# Substitutions in a minibinder against an Actinomycetes putative glutaredoxin

The target was putative glutaredoxin.1 from Actinomycetes.

Target sequence: MQGTVTMYSTTWCGYCRRLKSQMDREGIAYNEINIEQDPESAAFVEKVNNGNQTVPTVLITPHGGGEDVVMTNPSLMQVRQALAG

Starting minibinder sequence: SPKKKLKILKKVFKKIFDKGKMDPELLEAVAKEMDKLMSEIKKASPKNKDKVLEEVIKRAKLMYKVVPKEPPEGPGIPPSKAVLKKIKDRFLN

A model of the two together, with the target as the first chain:
């Protein structure tokens, strides 16, 4: 699947830094949104995490249509699998 | 009061350390951010101390909400309980 990868983060997020480094190394393009500075994004993350604002939260928006994929605190493998699917 | 707010902040820090399993990478990131928050309190003038504590408490409560319960690929190599206790003592005592 081709899609746009969006990662929701905070500036201090250790697992966000790890996932970004992994995606950079594998050439996976992504957008990053810091929820500390974006109330609408914080609300989205909270909605998909049942009241928590867990980061990283990854959204994949398919280019060809279809349903968005949302993953809470995914591994790189999970992101690759979602993109491949 | 500043004394009461510092007590609240320590309770929030304790909740963060108690939220699930931390591997060494998460523990380091959390400790580094907590050091930054404590530094802001130390730098505050006496007139501003109370307001700075209010803002730091808000940021610590956000830390609690965003910290995941588990590492993304399972625990890896966890910190020892002794190492975790040493770091917790730095912020809770």

All structures and binding outcomes described here were computed, and none was measured.

## V66A

Binding to the target was modelled for the V66A mutant, and the result was a large gain over the starting design. In the binder's third helix, V66 had rested against target T10, W12, Q53 and V55, with a backbone-to-backbone hydrogen bond to V55. Alanine kept only that bond and the W12 contact, while binder E33 came close to the like-charged target E36. A smaller side chain can help where two backbones must approach closely, so the branched valine may have been crowding the site. This mutant became the current lead.

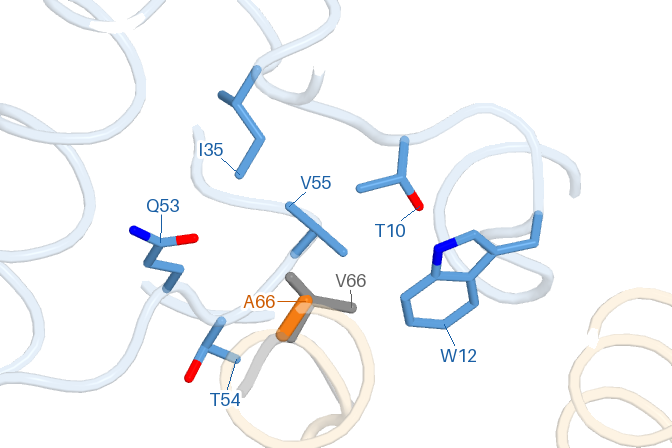
V66A among target T10, W12, Q53 and V55, with the old side chain gray, the new one orange and target residues blue. Here and below, any dashes link polar atoms that lie close in one sampled model; some don't hold up in repeat predictions, and the text doesn't count them.

## K19H, D23I and K65H

In the calculations, K19H, D23I and K65H together appeared to compromise binding severely. Binder D23, in a loop, had formed a hydrogen bond to target Y15 and a salt bridge with target R18. Binder K65, in helix 3, had paired with target E46, whereas K19, in helix 1, only grazed target N52. The mutant could not be placed reliably on the target. Removing two charged partners was a plausible cause, but no single substitution could be blamed. The current lead stayed.

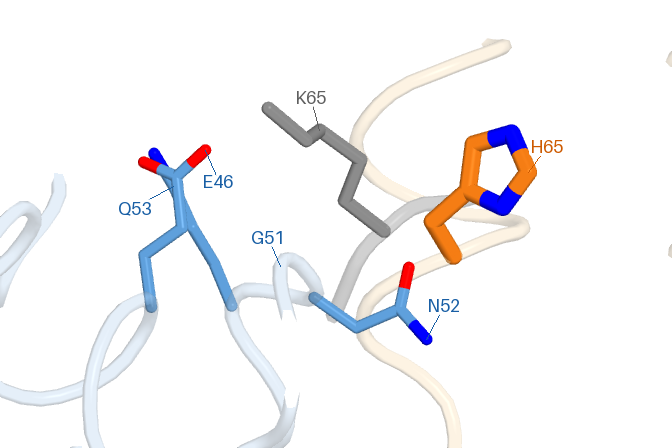
K65H beside target E46, G51, N52 and Q53.

## E33W and K69Q

E33W and K69Q, within the binding region, were predicted to disfavor binding strongly. At position 33 in helix 2, tryptophan touched target W12 as glutamate had, and removed the negative charge near target E36. In the loop after helix 3, Q69 lost the lysine's faint contact with target N52. Binder L26, L62 and A66 even gained packing, so the contacts did not explain the loss. Neither substitution was kept.

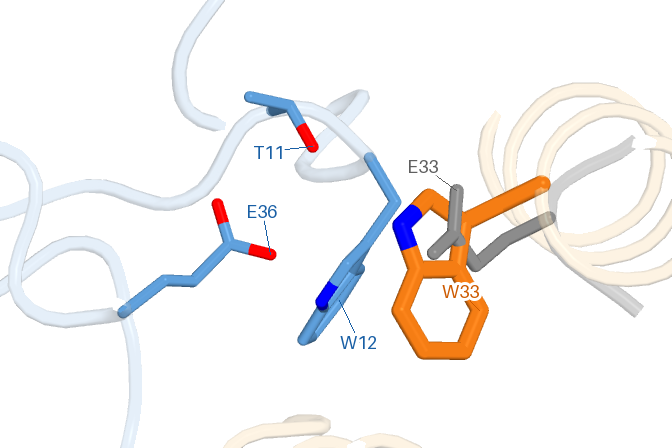
E33W near target T11, W12 and E36.

## L26V and P72E

With L26V and P72E, the binder was predicted to hold the target much less firmly. L26 in helix 2 and P72 in the loop after helix 3 had both leaned on target Y15, and the proline also met target N73. No dependable bound arrangement emerged. Shortening one nonpolar side chain and putting a charge in place of the other may have disrupted the packing around the tyrosine ring. The pair was dropped.

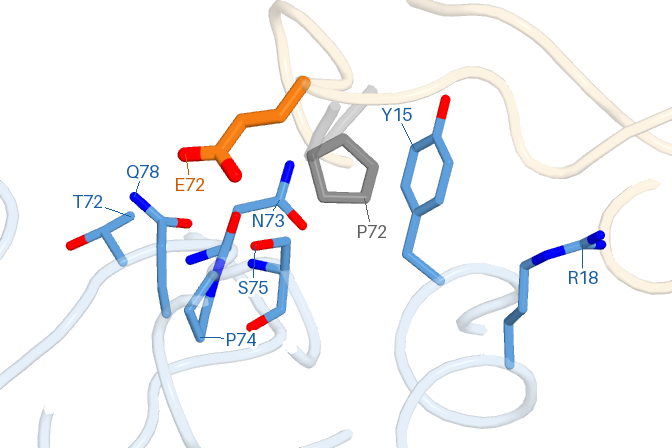
P72E with target Y15, R18, N73 and S75.

## A29G

When binding was computed for the A29G mutant, the result was a large gain over the current lead. A29, in helix 2, had brushed target W12, G14 and R17, and glycine brushed only W12. Nearby, binder D23 gained a backbone hydrogen bond to target Y15, and binder L26 settled against target W12. Removing the methyl group probably let the helix fit more closely, to the benefit of its neighbors. A29G was carried forward with V66A.

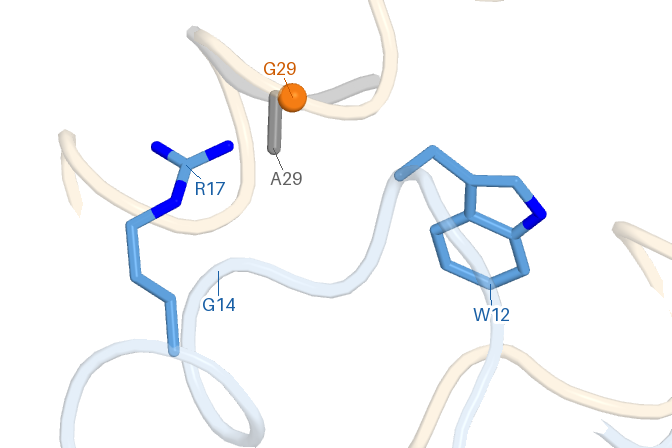
A29G facing target W12, G14 and R17.

## E25M

According to the modelling, E25M appeared to weaken binding greatly. E25, in helix 2, had touched target G14 and formed a salt bridge with target R18. Methionine spread across target G14, Y15 and R18 but offered no charge. The salt bridge from binder D23 to the same arginine also vanished, as did the contact between binder L26 and target W12. Extra nonpolar surface seemed a poor trade for charge pairing here, and E25 was retained.

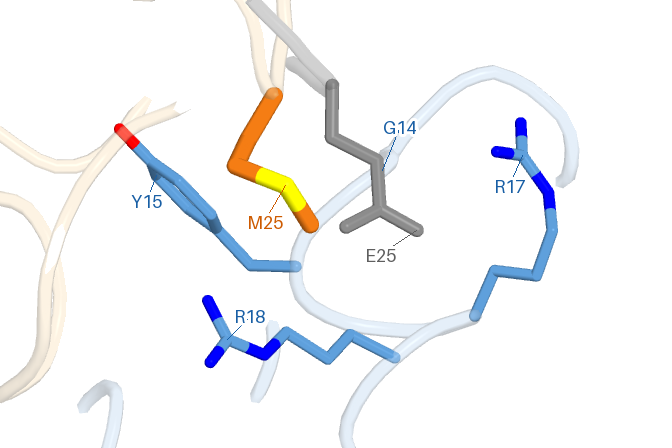
E25M alongside target G14, Y15, R17 and R18.

## D23E and A66G

Together, D23E and A66G favored binding in the predictions. The longer E23 preserved the aspartate's interactions with target Y15 and R18. G66 gave up contact with target W12 but kept its backbone bond to target V55, and binder P71 moved off target Y15. These contacts offered no obvious reason for the gain, and this mutant alone could not divide the credit. Both substitutions entered the current lead.

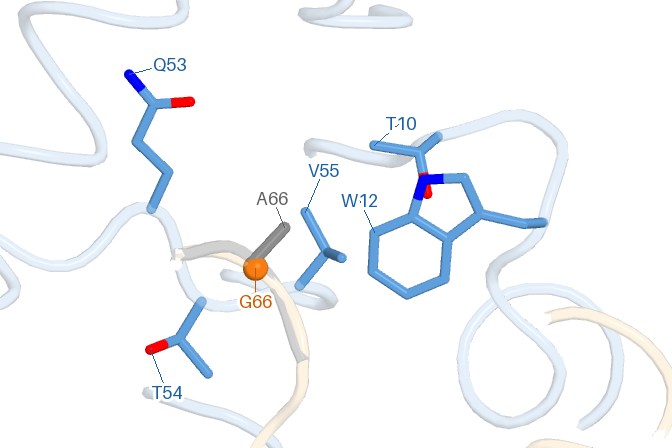
A66G near target W12, Q53, T54 and V55.

## L62M, M63E and E70D

With L62M, M63E and E70D, the modelled binder held the target far less firmly. In helix 3, L62 had scarcely reached target Q53, while M63 lay against target W12. Binder loop residue E70 had made a backbone hydrogen bond to target N73. The mutant's position on the target was too uncertain to assign new contacts. Placing a carboxylate against the tryptophan was a reasonable suspect, since shielding a charge from water is costly, but M63E was never tested alone. All three were discarded.

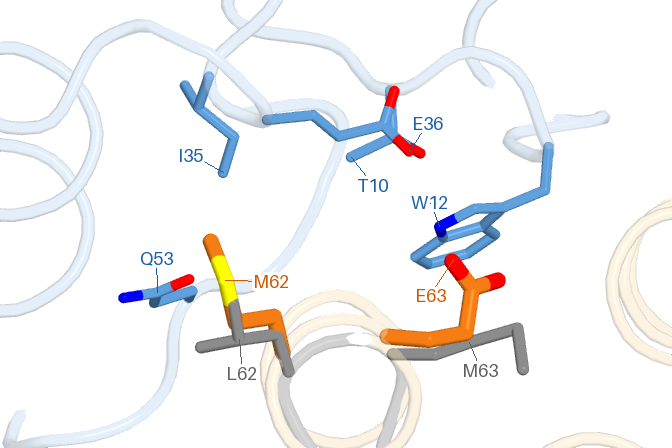
M63E and L62M, overlaid on the earlier design's pose, with target W12, I35, E36 and Q53.

## E23D

Predicted binding of the E23D mutant showed a loss relative to the current lead. Aspartate retained the backbone hydrogen bond and packing with target Y15 and the salt bridge with target R18, and binder P71 regained contact with the tyrosine. Nothing in those contacts accounted for the decline. The single reversal did indicate that glutamate was preferred in this particular background, so E23 stayed.

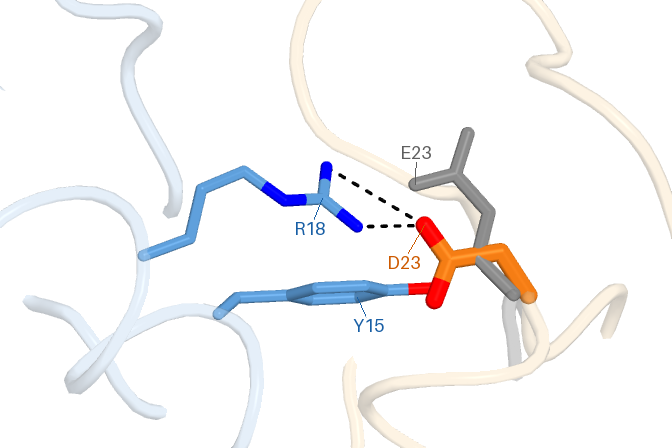
E23D next to target Y15 and R18.

## K19Y, K65R and E73D

In the calculations, K19Y, K65R and E73D appeared to impair binding badly. Binder K65 had formed a salt bridge with target E46 and backbone bonds with target Q53 and T54. Arginine exchanged these for hydrogen bonds to target N52 and the backbone of G51. Binder Y19 found no lasting contact, loop residue D73 largely withdrew from target S75, and binder V30 lost target W12. Keeping the positive charge at position 65 thus did not preserve its interactions, though any of the substitutions could have contributed. None was adopted.

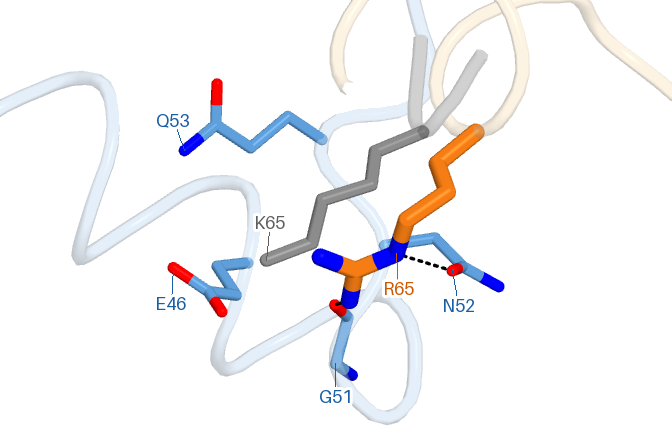
K65R with target E46, G51, N52 and Q53.

## E23D, P24L and L26N

The combination of E23D, P24L and L26N was predicted to favor binding. Binder L26 had packed against target W12 and Y15. Asparagine kept the Y15 contact and added hydrogen bonds to the backbone of target G14 and Y15, a role that suits a side-chain amide. Binder D23 made the same contacts as E23, and position 24 in helix 2 had no steady contact before or after. Binder P68 and P71 also gained packing against target T54 and Y15, respectively.

Because E23D alone had been unfavorable, the new bonds from N26 were the likeliest explanation, although an effect of P24L on the helix could not be excluded. All three passed into the current lead.

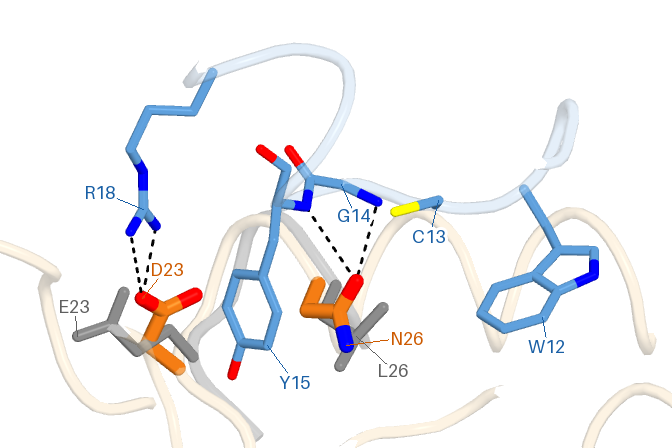
L26N and E23D beside target W12, G14, Y15 and R18.

## M22G and D23G

With M22G and D23G, the binder was expected to grip the target much less firmly. Binder M22 had only skimmed target Y15, but replacing D23 removed a backbone hydrogen bond, most of the contact with that tyrosine and the salt bridge with target R18. Binder N26 also lost both bonds to the target backbone, despite added packing by binder E25 and P72. Two adjacent glycines may have left this loop too flexible to position the asparagine. The current lead was unchanged.

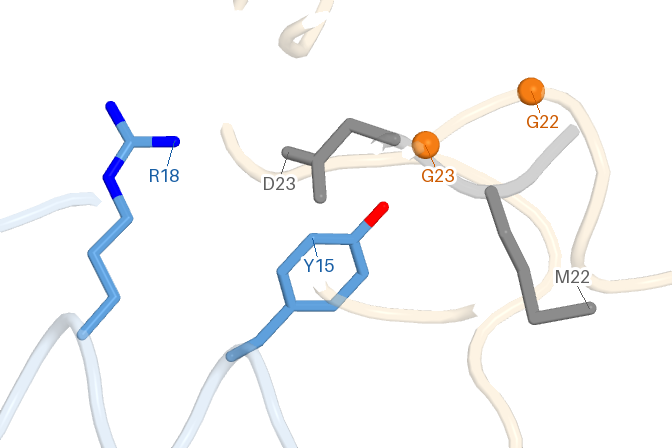
D23G and M22G near target Y15 and R18.

## P72S

Binding was computed for the P72S mutant, and it fell below that of the current lead. Serine stayed against target N73 and gained a hydrogen bond to target R18, but lost the proline's contact with target Y15. Binder N26 picked up packing against target G14. Proline both fits well against aromatic rings and restrains a loop, and those properties were probably worth more than the new bond. P72 remained.

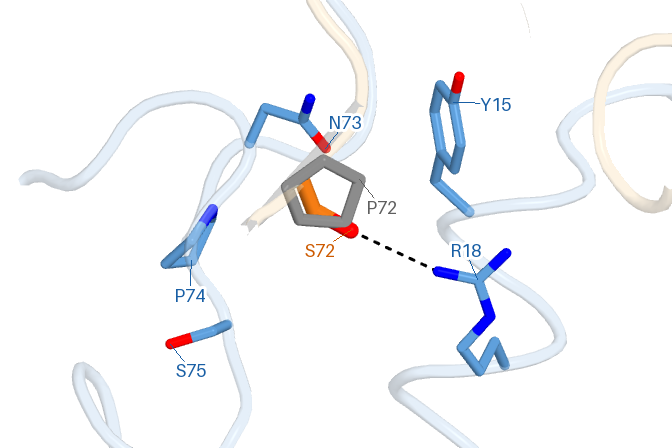
P72S among target Y15, R18, N73 and S75.

## N26Q

By prediction, N26Q appeared to be neutral. Glutamine reproduced the hydrogen bonds to the backbone of target G14 and Y15, along with the packing against Y15. The site seemed to tolerate an extra methylene group when the amide was preserved. The current lead kept N26.

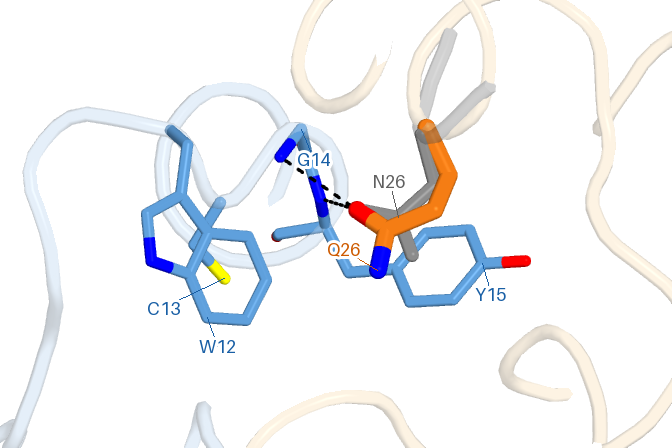
N26Q facing target W12, C13, G14 and Y15.

## N26I

At the same binder position, N26I disfavored binding in the model. Isoleucine touched target W12, C13 and Y15, but its side chain could form no hydrogen bonds. Binder D23 also lost its salt bridge with target R18, and binder P68 left target T54. Taken with the glutamine result, this suggested that an amide served position 26 better than broader nonpolar contact. N26I was set aside.

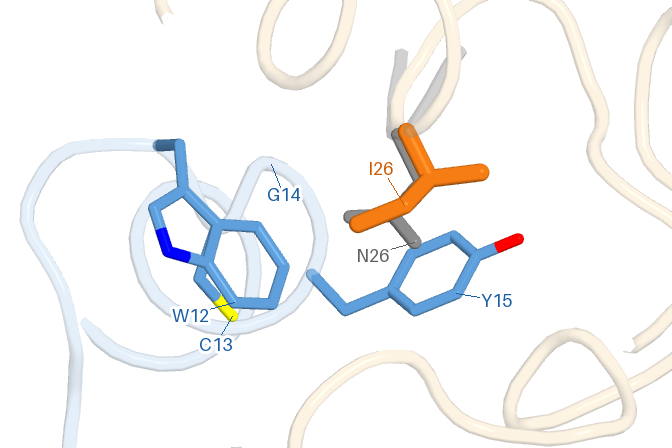
N26I facing target W12, C13, G14 and Y15.

## D23N, G66V and P68S

With D23N, G66V and P68S, the binder's predicted hold on the target was far weaker. No trustworthy complex was obtained, leaving only the old contacts as a guide. D23N removed the charge that had paired with target R18, G66V restored bulk beside the backbone bond to target V55, and P68S replaced a loop proline that had touched target Y15, T54 and N73. The loss agreed with the earlier benefit of removing V66, but the three effects could not be separated. None was carried forward.

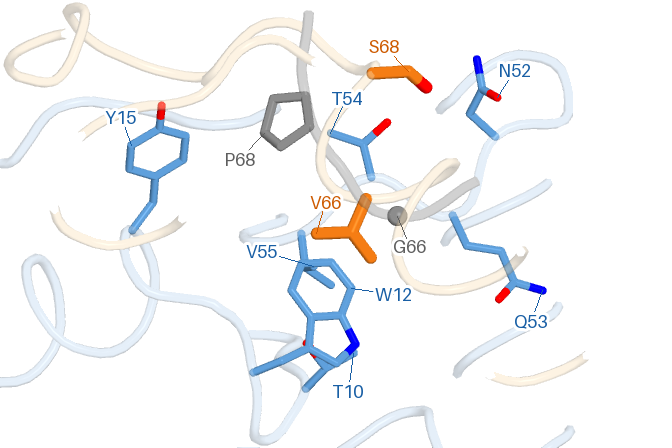
G66V and P68S, overlaid on the earlier design's pose, with target W12, Y15, T54 and V55.

## K21V, L62M and P72V

For the mutant carrying K21V, L62M and P72V, computed binding showed a large loss relative to the current lead. Binder loop position 21 lost a marginal contact with target Y15, while M62 gained packing against target I35, E36 and Q53. Binder V72 met target S75 in place of Y15 and N73, and binder D23 lost its backbone bond to the tyrosine. Disruption around target Y15 may have outweighed the added packing, in keeping with P72S, though P72V was not isolated. The current lead stood.

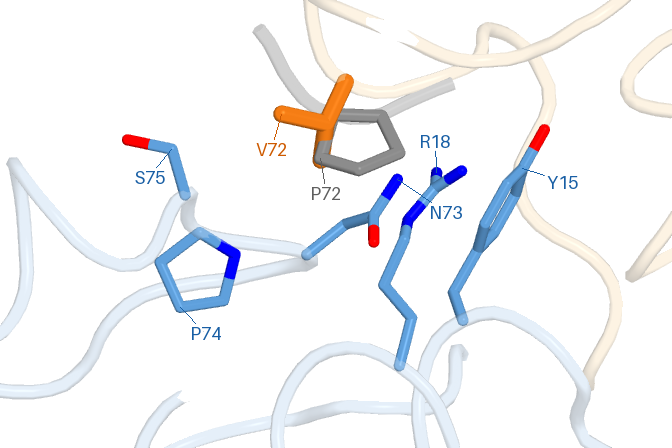
P72V with target Y15, R18, N73 and S75.

## The final design

The best design overall was the one produced by E23D, P24L and L26N. It differed from the start by P24L, L26N, A29G and V66G, position 23 having returned to aspartate. Its predicted binding was far better than the starting design's, and its interface was modelled with confidence.

Final sequence: SPKKKLKILKKVFKKIFDKGKMDLENLEGVAKEMDKLMSEIKKASPKNKDKVLEEVIKRAKLMYKGVPKEPPEGPGIPPSKAVLKKIKDRFLN

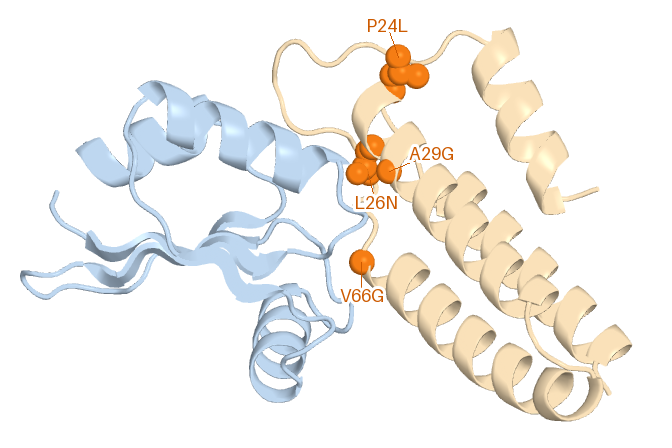
The whole final complex, with the target pale blue, the binder pale orange and side chains that differ from the start as orange spheres.

## What this target wants from a binder

The predictions favored a binder that surrounded two target aromatics, W12 and Y15. Binder V30, E33, M63 and V67 lay against the tryptophan, forming a mostly nonpolar patch, while prolines 68, 71 and 72 met the tyrosine. Of those prolines, P72 had the most direct support. Very small residues were favored at binder positions 29 and 66: glycine at 29, and alanine or glycine at 66, where the backbone bonded to target V55.

Among polar interactions, the predictions favored asparagine or glutamine at binder position 26 to reach the backbone of target G14 and Y15, and acidic residues at 23 and 25 to pair with target R18. Glutamate beat aspartate at 23 in the only direct comparison, although the final design carried aspartate. Binder K65 paired with target E46, but its replacements were tested only in combinations.

The predictions argued against valine at 66, trading the charge at 25 or the amide at 26 for nonpolar packing, and replacing P72. Combined substitutions also cautioned against glycines at 22 and 23 and, less directly, a negative charge at 63. Several mutants added contacts and still fared worse, so close fit and well-matched polar partners appeared to matter more than extra contact.